Q: What is the starting design, and how does it sit on its target?

A: It is an 83-residue helical minibinder against a ferritin-like domain-containing protein from an Acidobacteriaceae bacterium.

Target: MRVQSVDQLFLHGLTYVYDAEKQLTEALPKMAEAAENPQLRQAFEQHLSETKEHVGRSEEIFKRMNQQPQANPNAILKQMRQEAEQMIQNTDQGPVRDAALIVAGNQVEHFEMACWGSLRTFAKLLGKEDVADIIQKTLDEEKQADAKLTQIGEQQVNIQALHKSASASAGAR

Starting binder: SDAEEAKKLIEENPYFFVYALAFVPFFAEENSDSEDLKEFFDVLKESSEGFVEIYAEDNDISEDRAKLIVSRWLDFAKKVASS

All structures and binding outcomes here are computational predictions, and none has been measured. The binder's second helix lays Y15, F16, V18 and Y19 against the target's L9, H12 and the stretch from A114 to F122. From its third helix, Y55 hydrogen-bonds to target H110. Its fourth sets W73, F76 and V80 against a patch including target I76, M80 and F111.

Q: What does Y15F/L21V/F23N do to the binder?

A: It underperforms the start in silico. F15 still lies on target G117 and S118, adding contact with T121 and a backbone hydrogen bond to S118. V21 and N23 only graze the target. Elsewhere, binder R65 loses its salt bridge to target D146, which may contribute.

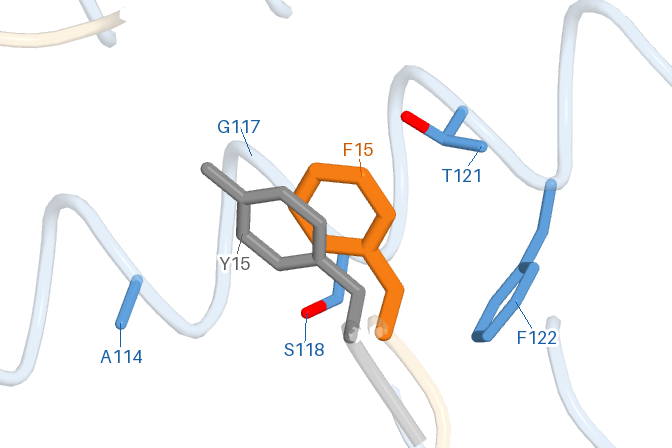
Y15F beside target A114, G117, S118, T121 and F122, with the old side chain gray, the new one orange and target residues blue. Dashes in these pictures mark polar contacts in a single prediction; the discussion ignores those that don't recur across predictions.

Q: And E12F/F23Y/I61K?

A: Predicted binding is greatly reduced. F12, like the glutamate before it, stays off the target, while Y23 reaches target M1. K61 keeps the contact with target H110 and pairs with D146 as binder R65 lets go. Trading one salt bridge for another hardly explains so large a drop.

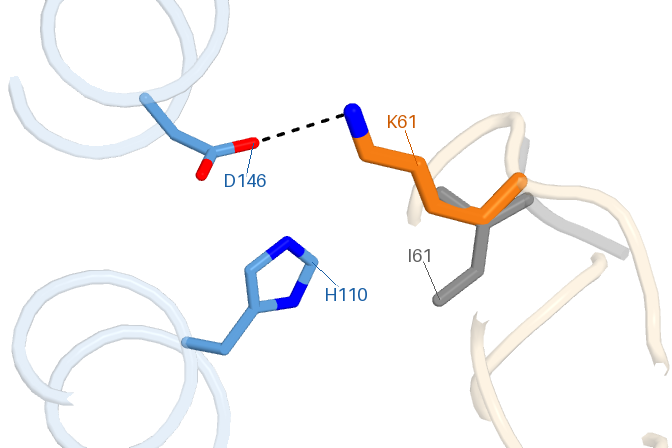
I61K with target H110 and D146.

Q: How does Y19K/Y55E/A77E fare?

A: It scores far below the start, with no reliable bound arrangement. Binder Y19 had packed on target L9 and H12, and Y55 on H110 and A114, each also making hydrogen bonds. Replacing both rings with charges probably strips away important packing. A77 had been peripheral.

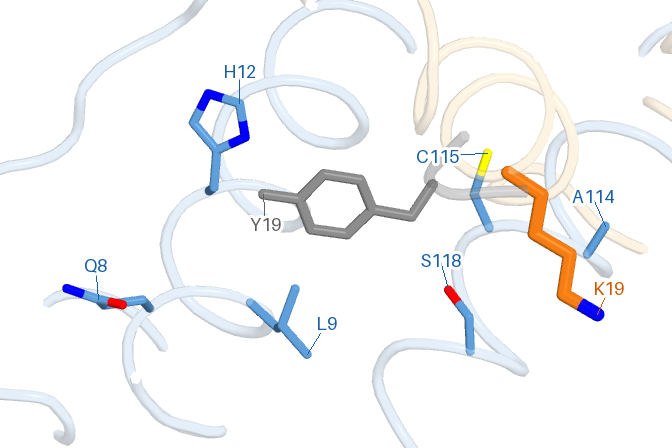
Y19K overlaid on the earlier pose, near target Q8, L9, H12, A114, C115 and S118.

Q: What about F16Y/N59L/R72T?

A: This mutant is predicted to diminish binding. Binder Y16 keeps target L9 but loses F122, while L59 and T72 retain their partners, target M113 and Q107. Binder Y55's packing on target H110 and the R65 salt bridge also disappear. No single mutation can be blamed.

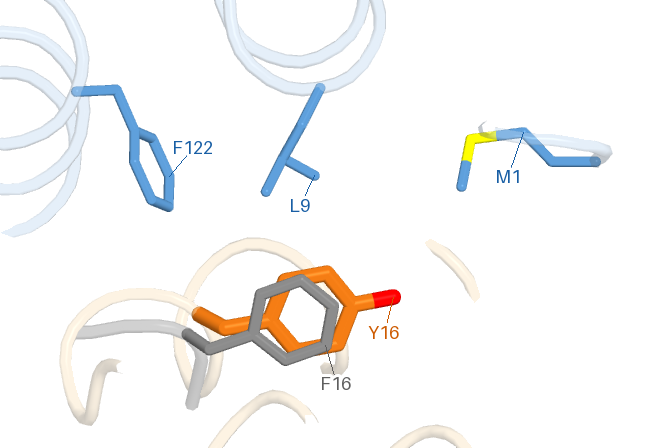
F16Y with target M1, L9 and F122.

Q: What happens with L9I/F26Q/R72T?

A: Predicted binding is essentially unchanged, so the start remains the best design so far. I9 leaves target V3, Q26 only brushes the target Y16 that phenylalanine packed against, and T72 still meets target Q107. The lost contacts appear dispensable.

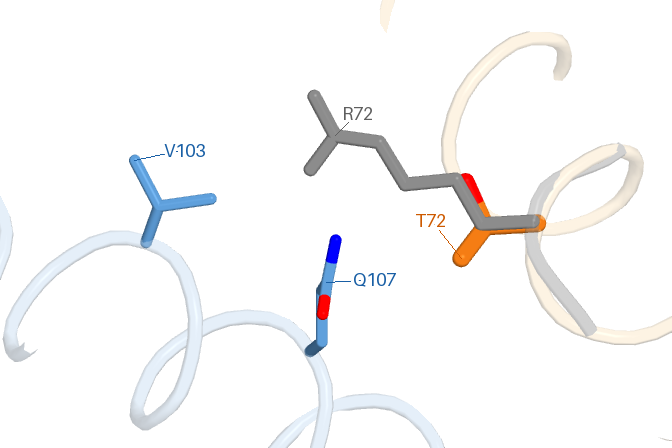
R72T beside target V103 and Q107.

Q: And L9K/L21H/F51Y?

A: It underperforms badly in silico, with no dependable pose. Binder L9 had touched target V3, L21 lay close to target I76 and F111, and F51 to A114. Added polarity might disturb those nonpolar margins or the binder's own core.

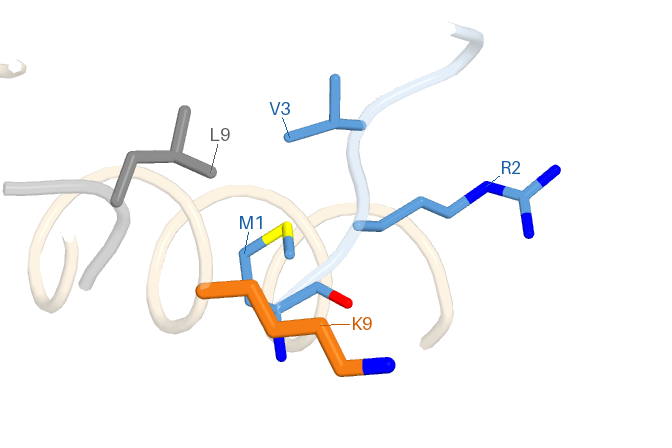
L9K overlaid on the earlier pose, near target M1, R2 and V3.

Q: How about L21E/Y55F/V80N?

A: Predicted binding falls sharply, and the binder's placement is uncertain. F55 lacks the hydroxyl available for bonding to target H110. E21 puts a charge near target I76 and F111, and N80 replaces a valine that packed on target A75, I76 and Q79. Any of these could be costly.

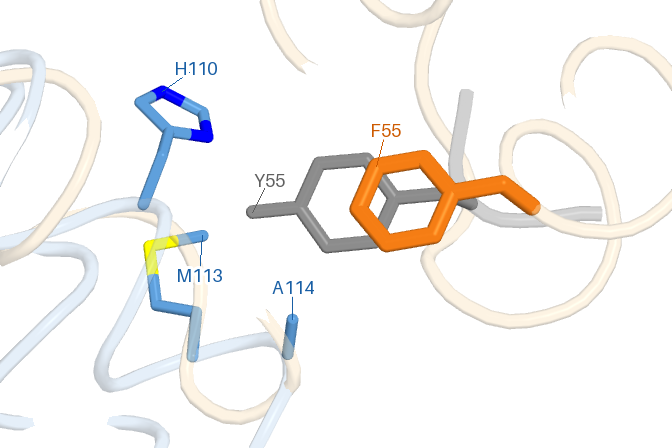
Y55F overlaid on the earlier pose, near target H110, M113 and A114.

Q: What comes of Y19F/A22Q/S83Q?

A: It is predicted to boost binding greatly and becomes the best design so far. F19 gives up target H12 but keeps L9. Where alanine made no lasting contact, Q22 packs on target Y16 and F111 and hydrogen-bonds to N74. Q83 adds a hydrogen bond to target Q79. The longer polar side chains plausibly reach unused partners, though the three mutations share the credit.

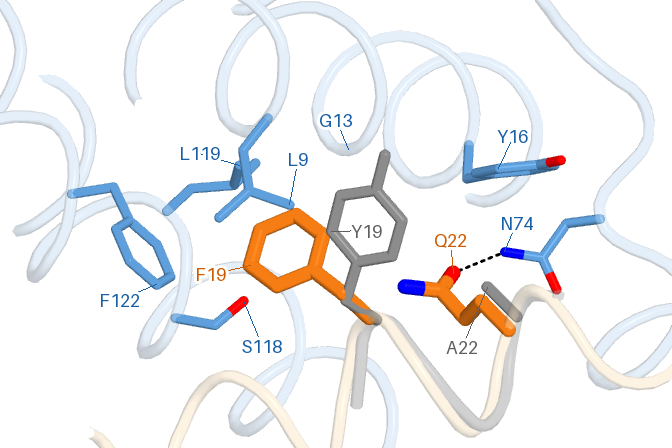
Y19F and A22Q among target L9, G13, Y16, N74, S118, L119 and F122.

Q: With those carried forward, what does N13D/F19R/A77R do?

A: It scores far below the best design so far and finds no convincing pose. Binder N13 had skirted target T121 and F122, F19 had packed on target L9, and A77 on I76. Arginines probably suit those last two greasy sites poorly, echoing the mutant with charges at both positions earlier.

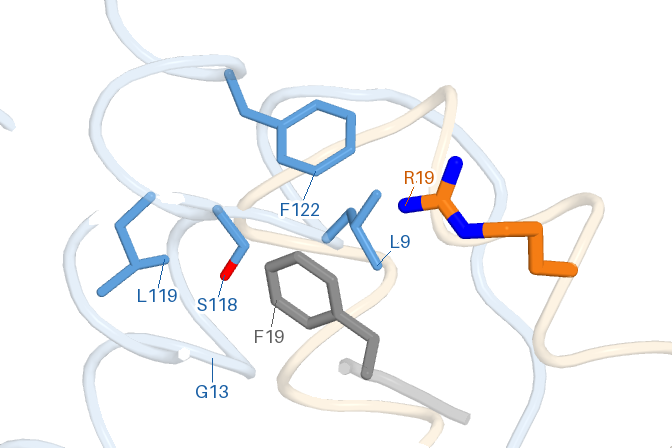
F19R overlaid on the earlier pose, near target L9, G13, S118, L119 and F122.

Q: And Y15T/F16Y/W73L?

A: Predicted binding is improved, and this becomes the best design so far. T15 packs on target S118, T121 and F122, with a backbone hydrogen bond to S118. Binder Y16 touches target F122 as well as L9. L73 keeps target F111 but releases H110 and A114, while binder F19 shifts from target L9 to V17. Trimming two bulky rings may let the helices settle differently. F16Y also appeared in a losing mutant, so its own effect is unclear.

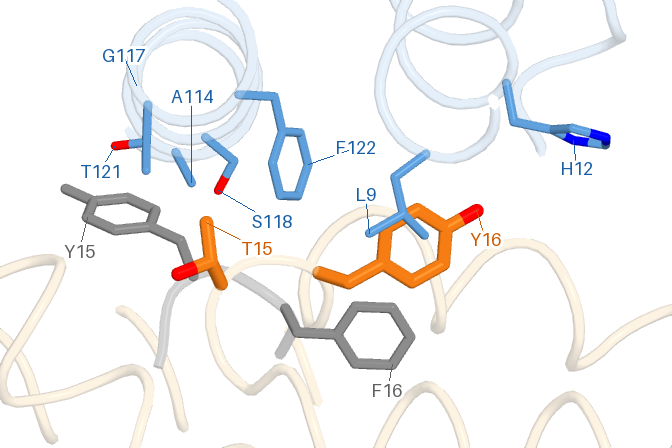
Y15T and F16Y with target L9, H12, A114, G117, S118, T121 and F122.

Q: On that background, how does F17S/F23D/F26Q fare?

A: It is predicted to diminish binding severely. None of these phenylalanines had steady target contact. D23 now touches target M1 and hydrogen-bonds to H12, S17 stays clear, and Q26 grazes target Y16. Binder T15 and V18 lose target F122 and F111, respectively. Perhaps the rings support the binder's own fold.

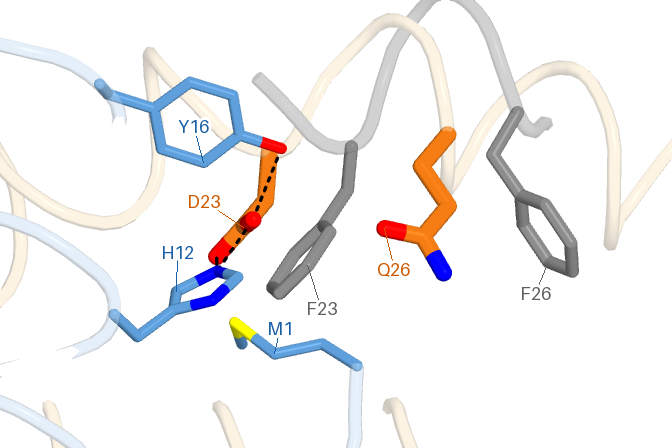
F23D and F26Q near target M1, H12 and Y16.

Q: What about F23D/N59L/V80I?

A: This mutant greatly underperforms the best design so far in silico. D23 hydrogen-bonds to target H12 and Y16, L59 stays on target M113, and the larger I80 adds target I76. However, binder L21 loses that same isoleucine, and Q22 loses packing on target N74, suggesting that I80 may crowd this patch.

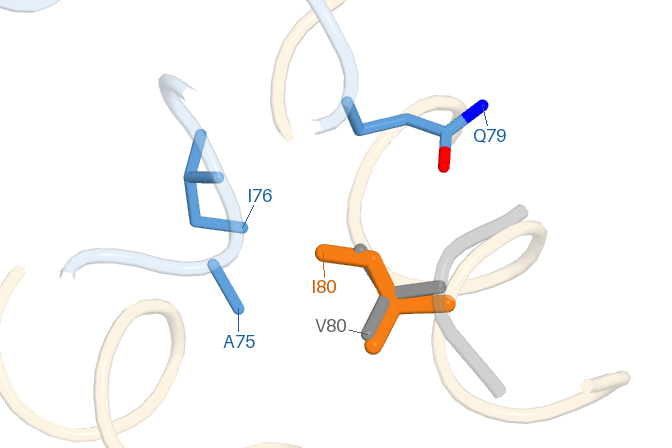
V80I against target A75, I76 and Q79.

Q: And F23D/N59L/S82A?

A: Predicted binding is reduced. D23 makes the same hydrogen bonds, L59 adds target K143, and position 82 remains out of contact. Binder T15 loses its backbone bond to target S118 and its packing on F122, which may offset the gains.

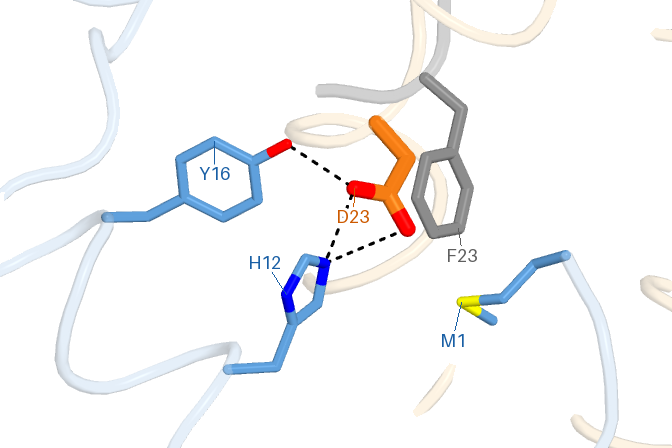
F23D with target M1, H12 and Y16.

Q: What does F23D/D58E/F76I give?

A: It scores about level with the best design so far and is not kept. D23 again bonds to target H12 and Y16, and E58 gains a backbone hydrogen bond with target K143. I76 retains target Q79 and M80, exchanging E83 and Q107 for the target's own I76. So D23 can be tolerated, and position 76 apparently need not be aromatic.

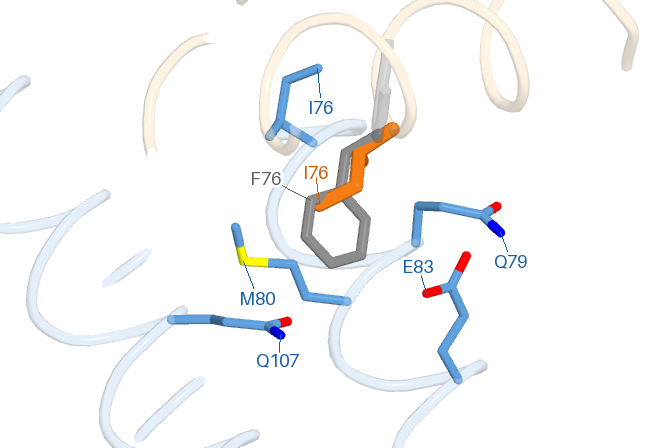
F76I among target I76, Q79, M80, E83 and Q107.

Q: How about T15N/F19M/L21H?

A: Predicted binding drops steeply. N15 loses threonine's hold on target S118 and T121 and only skims F122. M19 keeps target G13 and L119 but trades V17 and C115 for L9, S118 and F122. H21 adds target F111 to I76, while binder Q22 loses its hydrogen bond to target N74. Those losses may outweigh the new packing.

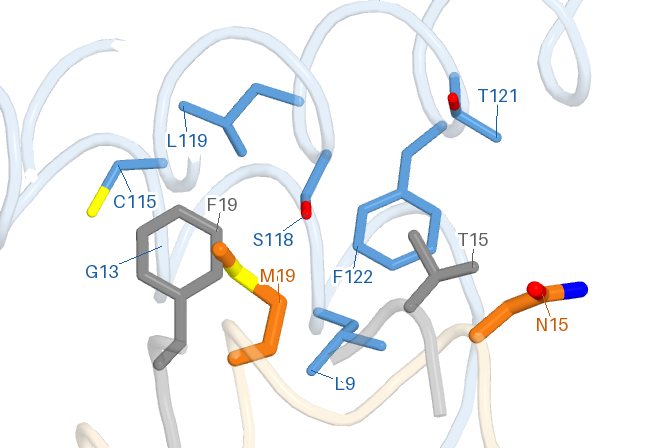
F19M and T15N among target L9, G13, C115, S118, L119, T121 and F122.

Q: Which design comes out best?

A: The one carrying Y15T/F16Y/Y19F/A22Q/W73L/S83Q, which scores far above the start and has a confidently predicted interface.

Its sequence: SDAEEAKKLIEENPTYFVFALQFVPFFAEENSDSEDLKEFFDVLKESSEGFVEIYAEDNDISEDRAKLIVSRLLDFAKKVASQ

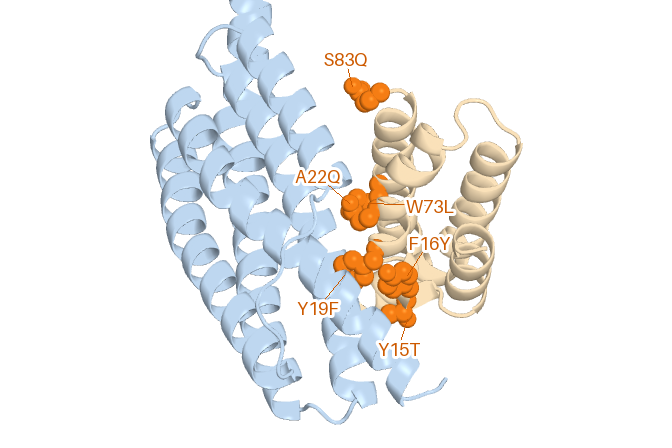
The final complex, with the target pale blue, the binder pale orange and side chains differing from the start as orange spheres.

Q: What does this target want from a binder?

A: The predictions favor a largely nonpolar second helix with a few well-placed polar groups. That means F19 against target G13, V17, C115 and L119, V18 on target F111 and A114, and an aromatic at 16 over target L9 and F122. A compact T15 fits beside target S118, and Q22 reaches target N74 and the A75 backbone.

On the other helices, they favor Y55 bonding to the target's H110 backbone, L73 on target F111, a hydrophobic residue at 76 over target M80, and V80 against target A75 and Q79.

They disfavor charges at binder positions 19, 55 and 77, and replacing L21 or N59, although these mutations always came with others. Extra hydrogen bonds alone, like those of D23, do not ensure better predicted binding.